The target was Cmr5, a protein associated with the type III-B CRISPR module of Fervidobacterium. The site was a helical surface where the two ends of the target sequence came together, mixing charged side chains with aliphatic and aromatic ones.

Target sequence: MTELIKKAVECVSEIYRTSSKEDKDKYLSTVKGLCSMIIQNGLYGTILFLKVKEHDKLIDHLDALIEIQTGEKNFSQKVINGTAEQNSKYFKIQYAALEGVKWLRRYADIYLGGEEND

Starting antibody Fv: VH: EVQLVESGGGLVQPGRSLRLSCTASGFTFSDYYMSWVRQAPGKGLEWVAEIQIKSDNYHTEYAESVKGRFTISRDDSKSIVYLQMNSLRTEDTALYYCTRVISEVSDKYFFEVEYMDVWGKGTTVTVSS VL: DIQMTQSPSSVSASVGDRVTITCRASQSVKYGLNWYQQKPGKAPKLLIYAIDTLESGVPSRFSGSGSGTDFTLTISSLQPEDFASYFCQQSFSRRYTFGGGTKVEME

Every structure and outcome here came from computational prediction, and no affinity was measured. Antibody residues carry H: or L: for the heavy or light chain, while target residues have no prefix. Numbering runs sequentially along each chain.

## Variant 1: H:phenylalanine 111 to tyrosine

In the starting design, H:Phe111 of the CDR-H3 loop rested against the target's Tyr111. Replacing it with tyrosine brought a large predicted loss. The antibody could no longer be placed reliably, perhaps because the added hydroxyl was costly to bury in a nonpolar contact.

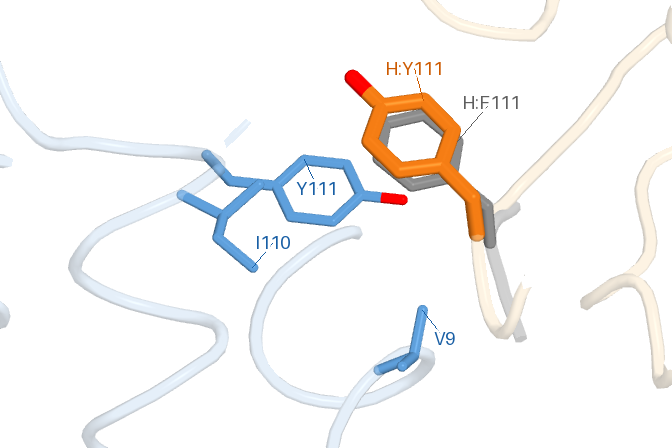
H:phenylalanine 111 (gray) to tyrosine (orange), with the target's Val9, Ile110 and Tyr111 in blue. Each close-up shows one of several predicted models, with close polar atoms joined by dashes; the discussion ignores those that don't recur across predictions.

## Variant 2: L:serine 93 to aspartate

L:Ser93, in CDR-L3, only grazed Tyr16 and Asp118. Aspartate came out behind in the prediction, with no dependable pose. Bringing a negative charge near Asp118 may have contributed.

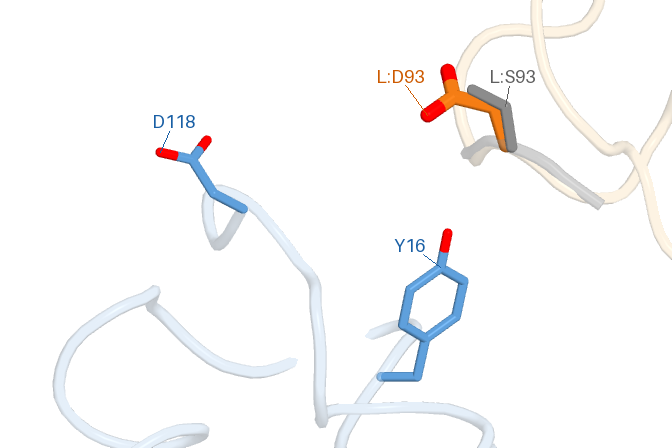
L:serine 93 to aspartate, shown with Tyr16 and Asp118.

## Variant 3: H:phenylalanine 110 to valine

The ring of H:Phe110 in CDR-H3 lay across Thr2, Ile5 and Lys6, while its backbone hydrogen-bonded to Tyr107. With valine, the modelled interface deteriorated sharply. No clear binding arrangement emerged, and valine was probably too short to reach that patch.

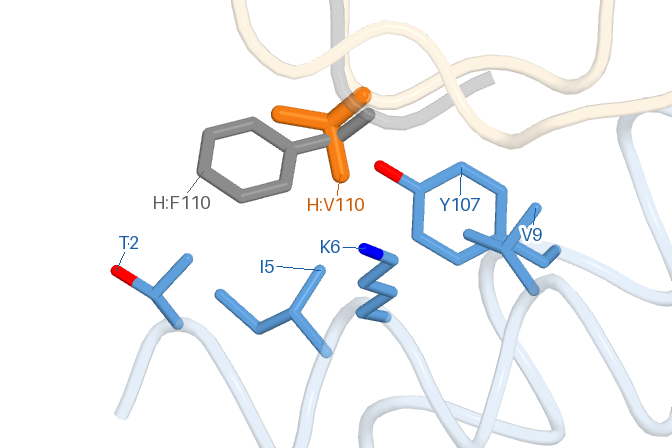
H:phenylalanine 110 to valine, with Thr2, Ile5, Lys6, Val9 and Tyr107.

## Variant 4: H:serine 55 to arginine

H:Ser55 in CDR-H2 made only a glancing contact with Glu14. Arginine left the prediction about level, so the starting sequence remained the working design. Despite their opposite charges, arginine and Glu14 formed no lasting contact, suggesting that this position faced mostly solvent.

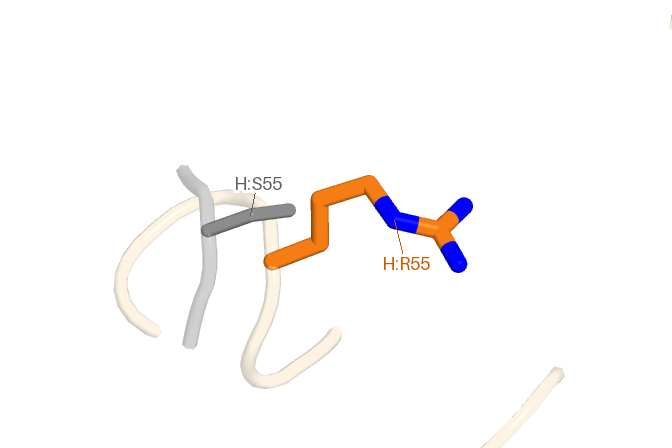
H:serine 55 to arginine, with no target residue near enough to draw.

## Variant 5: H:phenylalanine 110 to leucine

Leucine took the place of the ring lying on Thr2, Ile5 and Lys6. The result was a predicted gain, and this variant became the working design.

H:Leu110 kept the contacts with Ile5 and Lys6 and the backbone bond to Tyr107. It gave up Thr2, and elsewhere H:Gln52 lost its hydrogen bond to Arg17. Longer than valine and less bulky than phenylalanine, leucine may have reached the helix with an easier fit.

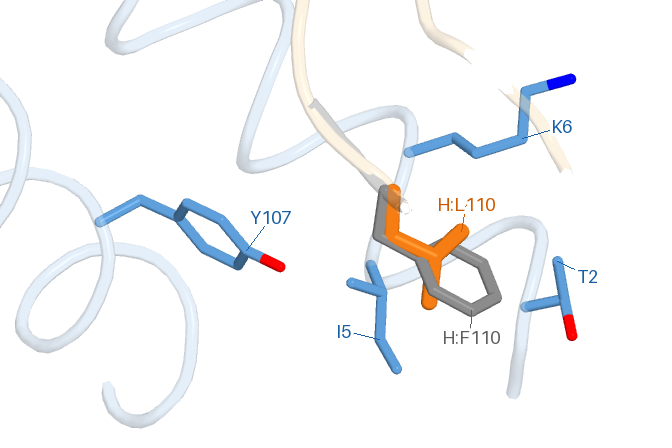
H:phenylalanine 110 to leucine, beside Thr2, Ile5, Lys6 and Tyr107.

## Variant 6: L:phenylalanine 92 to valine

L:Phe92 in CDR-L3 leaned on Tyr111 and made a backbone hydrogen bond to Tyr16. Valine was expected to hurt badly, and the antibody's placement became uncertain. A small branched side chain presumably could not cover Tyr111 as the ring had.

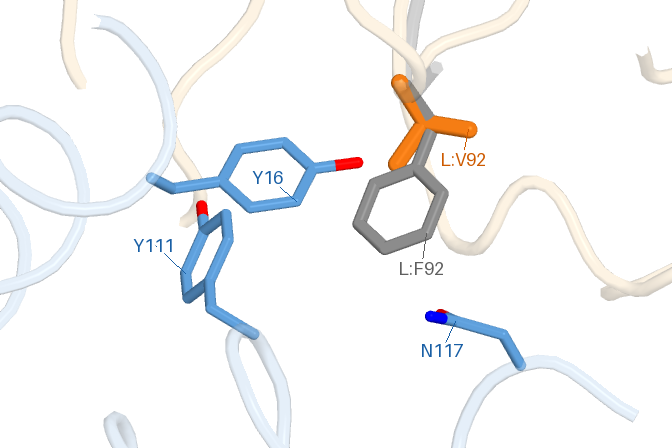
L:phenylalanine 92 to valine, overlaid on the earlier design's pose, with Tyr16, Tyr111 and Asn117.

## Variant 7: H:phenylalanine 111 to tyrosine, beside H:Leu110

This replacement recurred in the updated working design, where H:Phe111 touched both Ile110 and Tyr111. It came out far behind in the prediction, again without a trustworthy pose. The repetition suggested that the hydroxyl was unwelcome whichever neighbour it had.

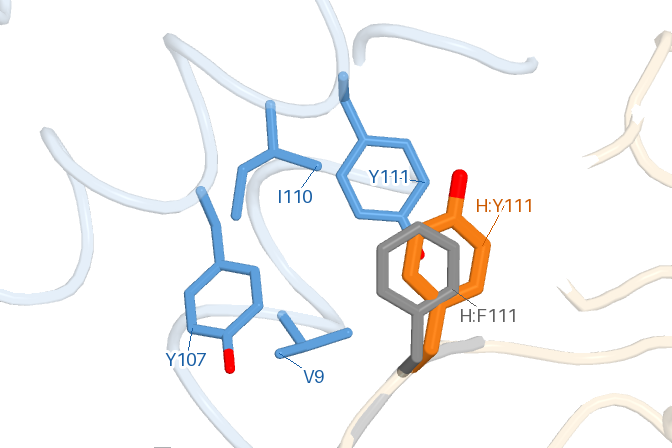
H:phenylalanine 111 to tyrosine, among Val9, Tyr107, Ile110 and Tyr111.

## Variant 8: H:phenylalanine 111 to isoleucine

Isoleucine removed the ring that met Ile110 and Tyr111 while keeping the position nonpolar. The predicted loss was large, and the complex was poorly defined. Together with the tyrosine results, this pointed to a need for both a flat shape and a nonpolar tip.

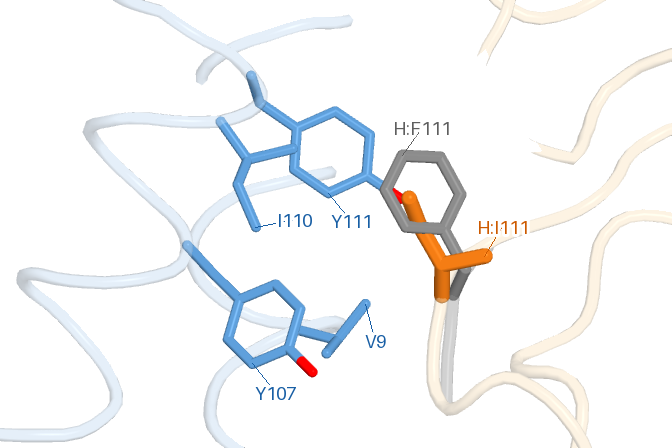
H:phenylalanine 111 to isoleucine, among Val9, Tyr107, Ile110 and Tyr111.

## Variant 9: L:arginine 94 to proline

At this stage, L:Arg94 in CDR-L3 merely brushed Tyr16 and Arg17. Proline made little predicted difference and was not kept. It settled against Tyr16, but L:Phe92 lost its backbone bond to that residue and H:Asp56 lost its packing against Thr18. These changes may have cancelled out.

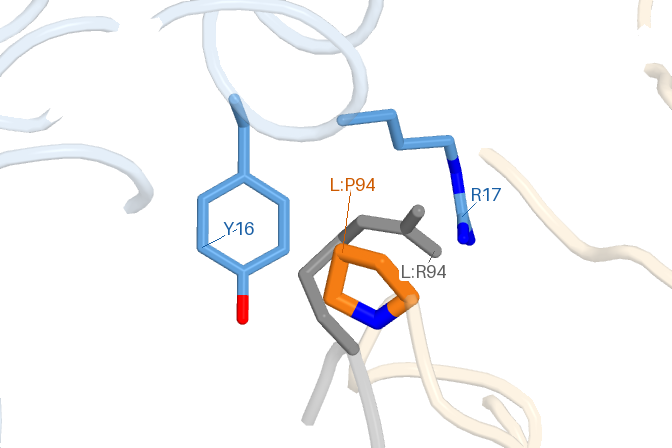
L:arginine 94 to proline, next to Tyr16 and Arg17.

## Variant 10: H:glutamate 114 to leucine

H:Glu114 in CDR-H3 had only faint contact with Arg17, despite their complementary charges. With leucine the modelled interface improved, and the replacement joined H:Leu110 in the working design.

Leucine pressed against Arg17, which also gained a hydrogen bond from the L:Phe92 backbone. Meanwhile, H:Asp56 lost its packing against Thr18, and H:Glu112 its hydrogen bond to Ser13. Arginine has a hydrocarbon stem beneath its charged tip, and leucine plausibly supported it in a position suited to the light chain.

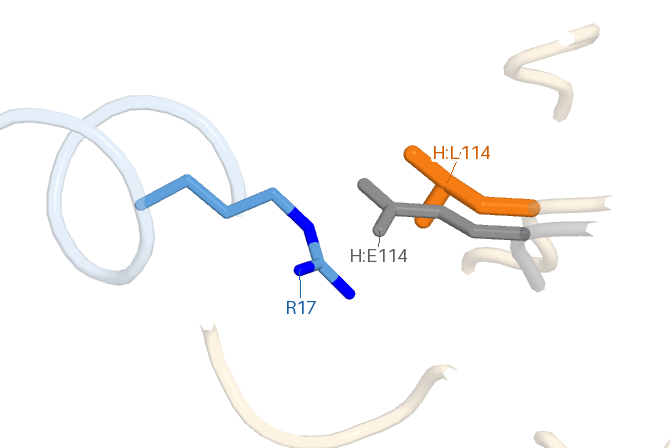
H:glutamate 114 to leucine, alongside Arg17.

## Variant 11: H:leucine 114 to lysine

Lysine put a positive charge where H:Leu114 lay against Arg17. A large predicted loss followed.

Lysine scarcely reached Arg17, which lost its packing with H:Glu112 and its bonds to the L:Ser91 and L:Phe92 backbones. Arg17 instead engaged H:Tyr33 and formed a salt bridge with H:Asp56. Charge repulsion may have driven this switch of partners.

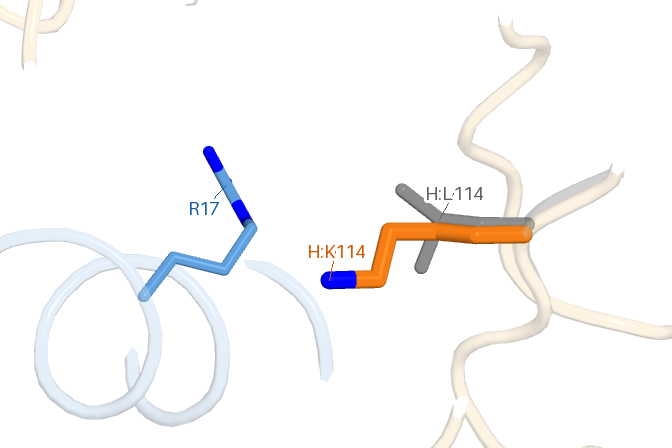
H:leucine 114 to lysine, alongside Arg17.

## Variant 12: L:arginine 94 to valine

In the working design, L:Arg94 now lay against Arg17, hydrogen-bonded to the Ser19 backbone and formed a salt bridge with Asp118, while sitting near the positive Lys24. Valine came out ahead in the prediction and was carried forward with both leucines.

Only the packing against Arg17 remained. Relief from repulsion by Lys24 may have outweighed the lost polar bonds, which often contribute little when exposed to water. Proline had also removed the charge, without a gain, but it is more rigid and was tried when this position had different contacts.

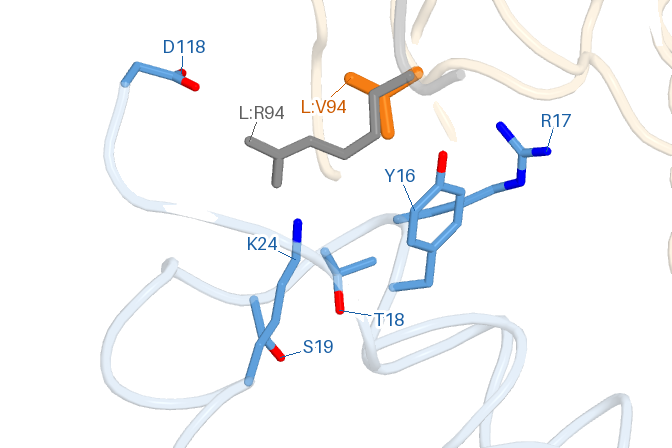
L:arginine 94 to valine, with Tyr16, Arg17, Thr18, Ser19, Lys24 and Asp118.

## Variant 13: H:leucine 114 to phenylalanine

This replacement enlarged the nonpolar side chain supporting Arg17. The modelled interface deteriorated severely. Phenylalanine still met Arg17, while H:Glu112 stopped packing against that arginine and regained its hydrogen bond to Ser13. Crowding was possible, but these modest shifts did not explain the size of the loss.

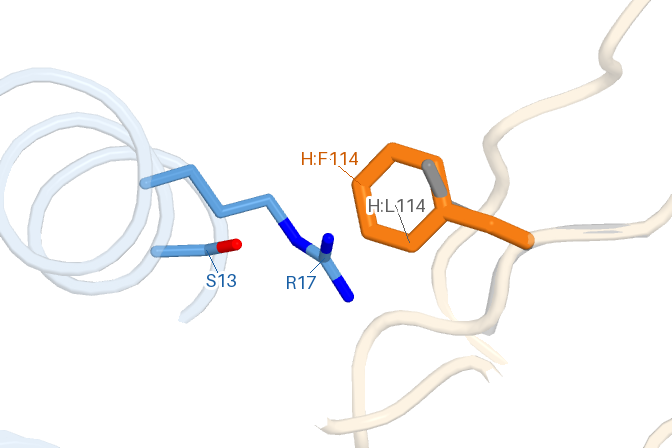
H:leucine 114 to phenylalanine, near Ser13 and Arg17.

## Variant 14: L:serine 93 to glutamate

By now the backbone of L:Ser93 hydrogen-bonded to Arg17. Glutamate was expected to hurt. The bond disappeared, leaving only slight contact with Tyr16 and Arg17. As aspartate had also fallen behind, this part of the loop seemed to prefer a small neutral residue to an acid.

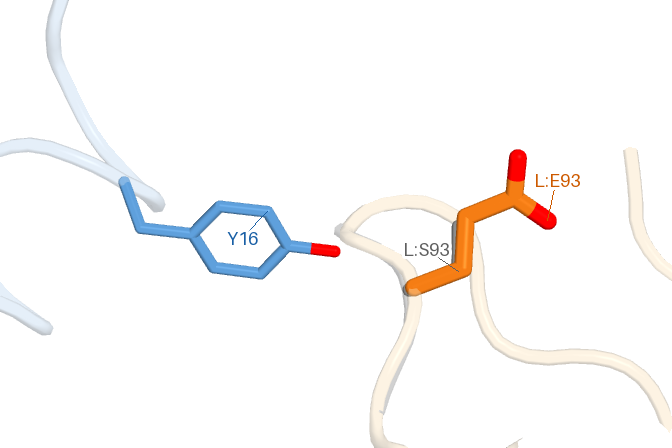
L:serine 93 to glutamate, beside Tyr16.

## Variant 15: H:glutamate 112 to leucine

H:Glu112 in CDR-H3 rested on Ser13 and Arg17, formed a salt bridge with the latter, and bonded through its backbone to Tyr111. Leucine finished roughly even in the prediction and was not adopted.

It preserved the Ser13 contact and backbone bond but let go of Arg17. A new hydrogen bond from L:Tyr96 to Arg17, and new packing between H:Phe111 and Tyr107, may have compensated.

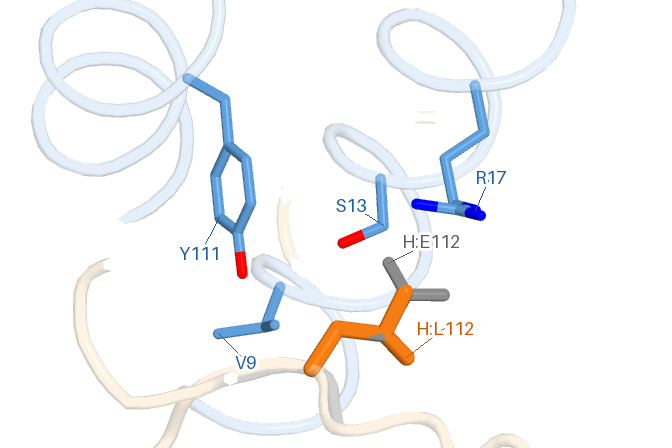
H:glutamate 112 to leucine, with Val9, Ser13, Arg17 and Tyr111.

## The final design and what the predictions favored

Variant 12 was the best overall. With H:Leu110, H:Leu114 and L:Val94, it came out far ahead of the start in the prediction and had a confidently modelled interface.

Final sequence: VH: EVQLVESGGGLVQPGRSLRLSCTASGFTFSDYYMSWVRQAPGKGLEWVAEIQIKSDNYHTEYAESVKGRFTISRDDSKSIVYLQMNSLRTEDTALYYCTRVISEVSDKYLFEVLYMDVWGKGTTVTVSS VL: DIQMTQSPSSVSASVGDRVTITCRASQSVKYGLNWYQQKPGKAPKLLIYAIDTLESGVPSRFSGSGSGTDFTLTISSLQPEDFASYFCQQSFSVRYTFGGGTKVEME

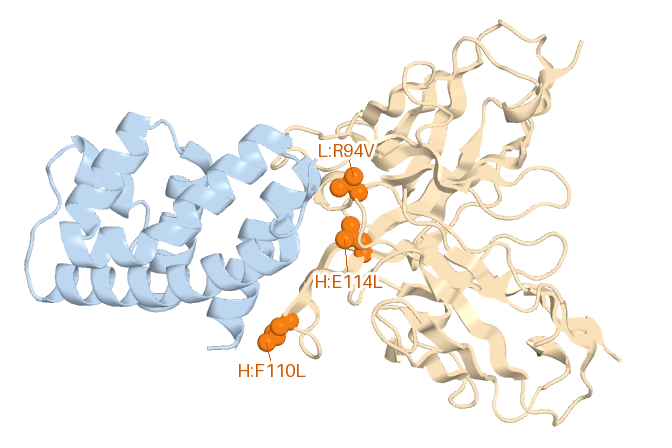
The final complex, with the target pale blue, the antibody pale orange and the side chains that differ from the start as orange spheres.

The predictions favored closely fitted nonpolar side chains: leucine at H:110 against Ile5, phenylalanine at H:111 against Ile110 and Tyr111, and phenylalanine at L:92 against Tyr16 and Tyr111. H:Val105 and H:Asp107 also engaged Lys6, and H:His59 met Arg17 and Thr18, though no variant tested them.

Around Arg17, they favored aliphatic support from H:Leu114 and L:Val94, with hydrogen bonds from the backbone of L:Ser91 through L:Ser93. The H:Glu112 salt bridge appeared replaceable, and H:55 tolerated arginine.

The choices to avoid, by these predictions, were valine at H:110 or L:92, tyrosine or isoleucine at H:111, lysine or phenylalanine at H:114, and an acid at L:93. On this surface, being nonpolar was not enough, because size and shape also had to match.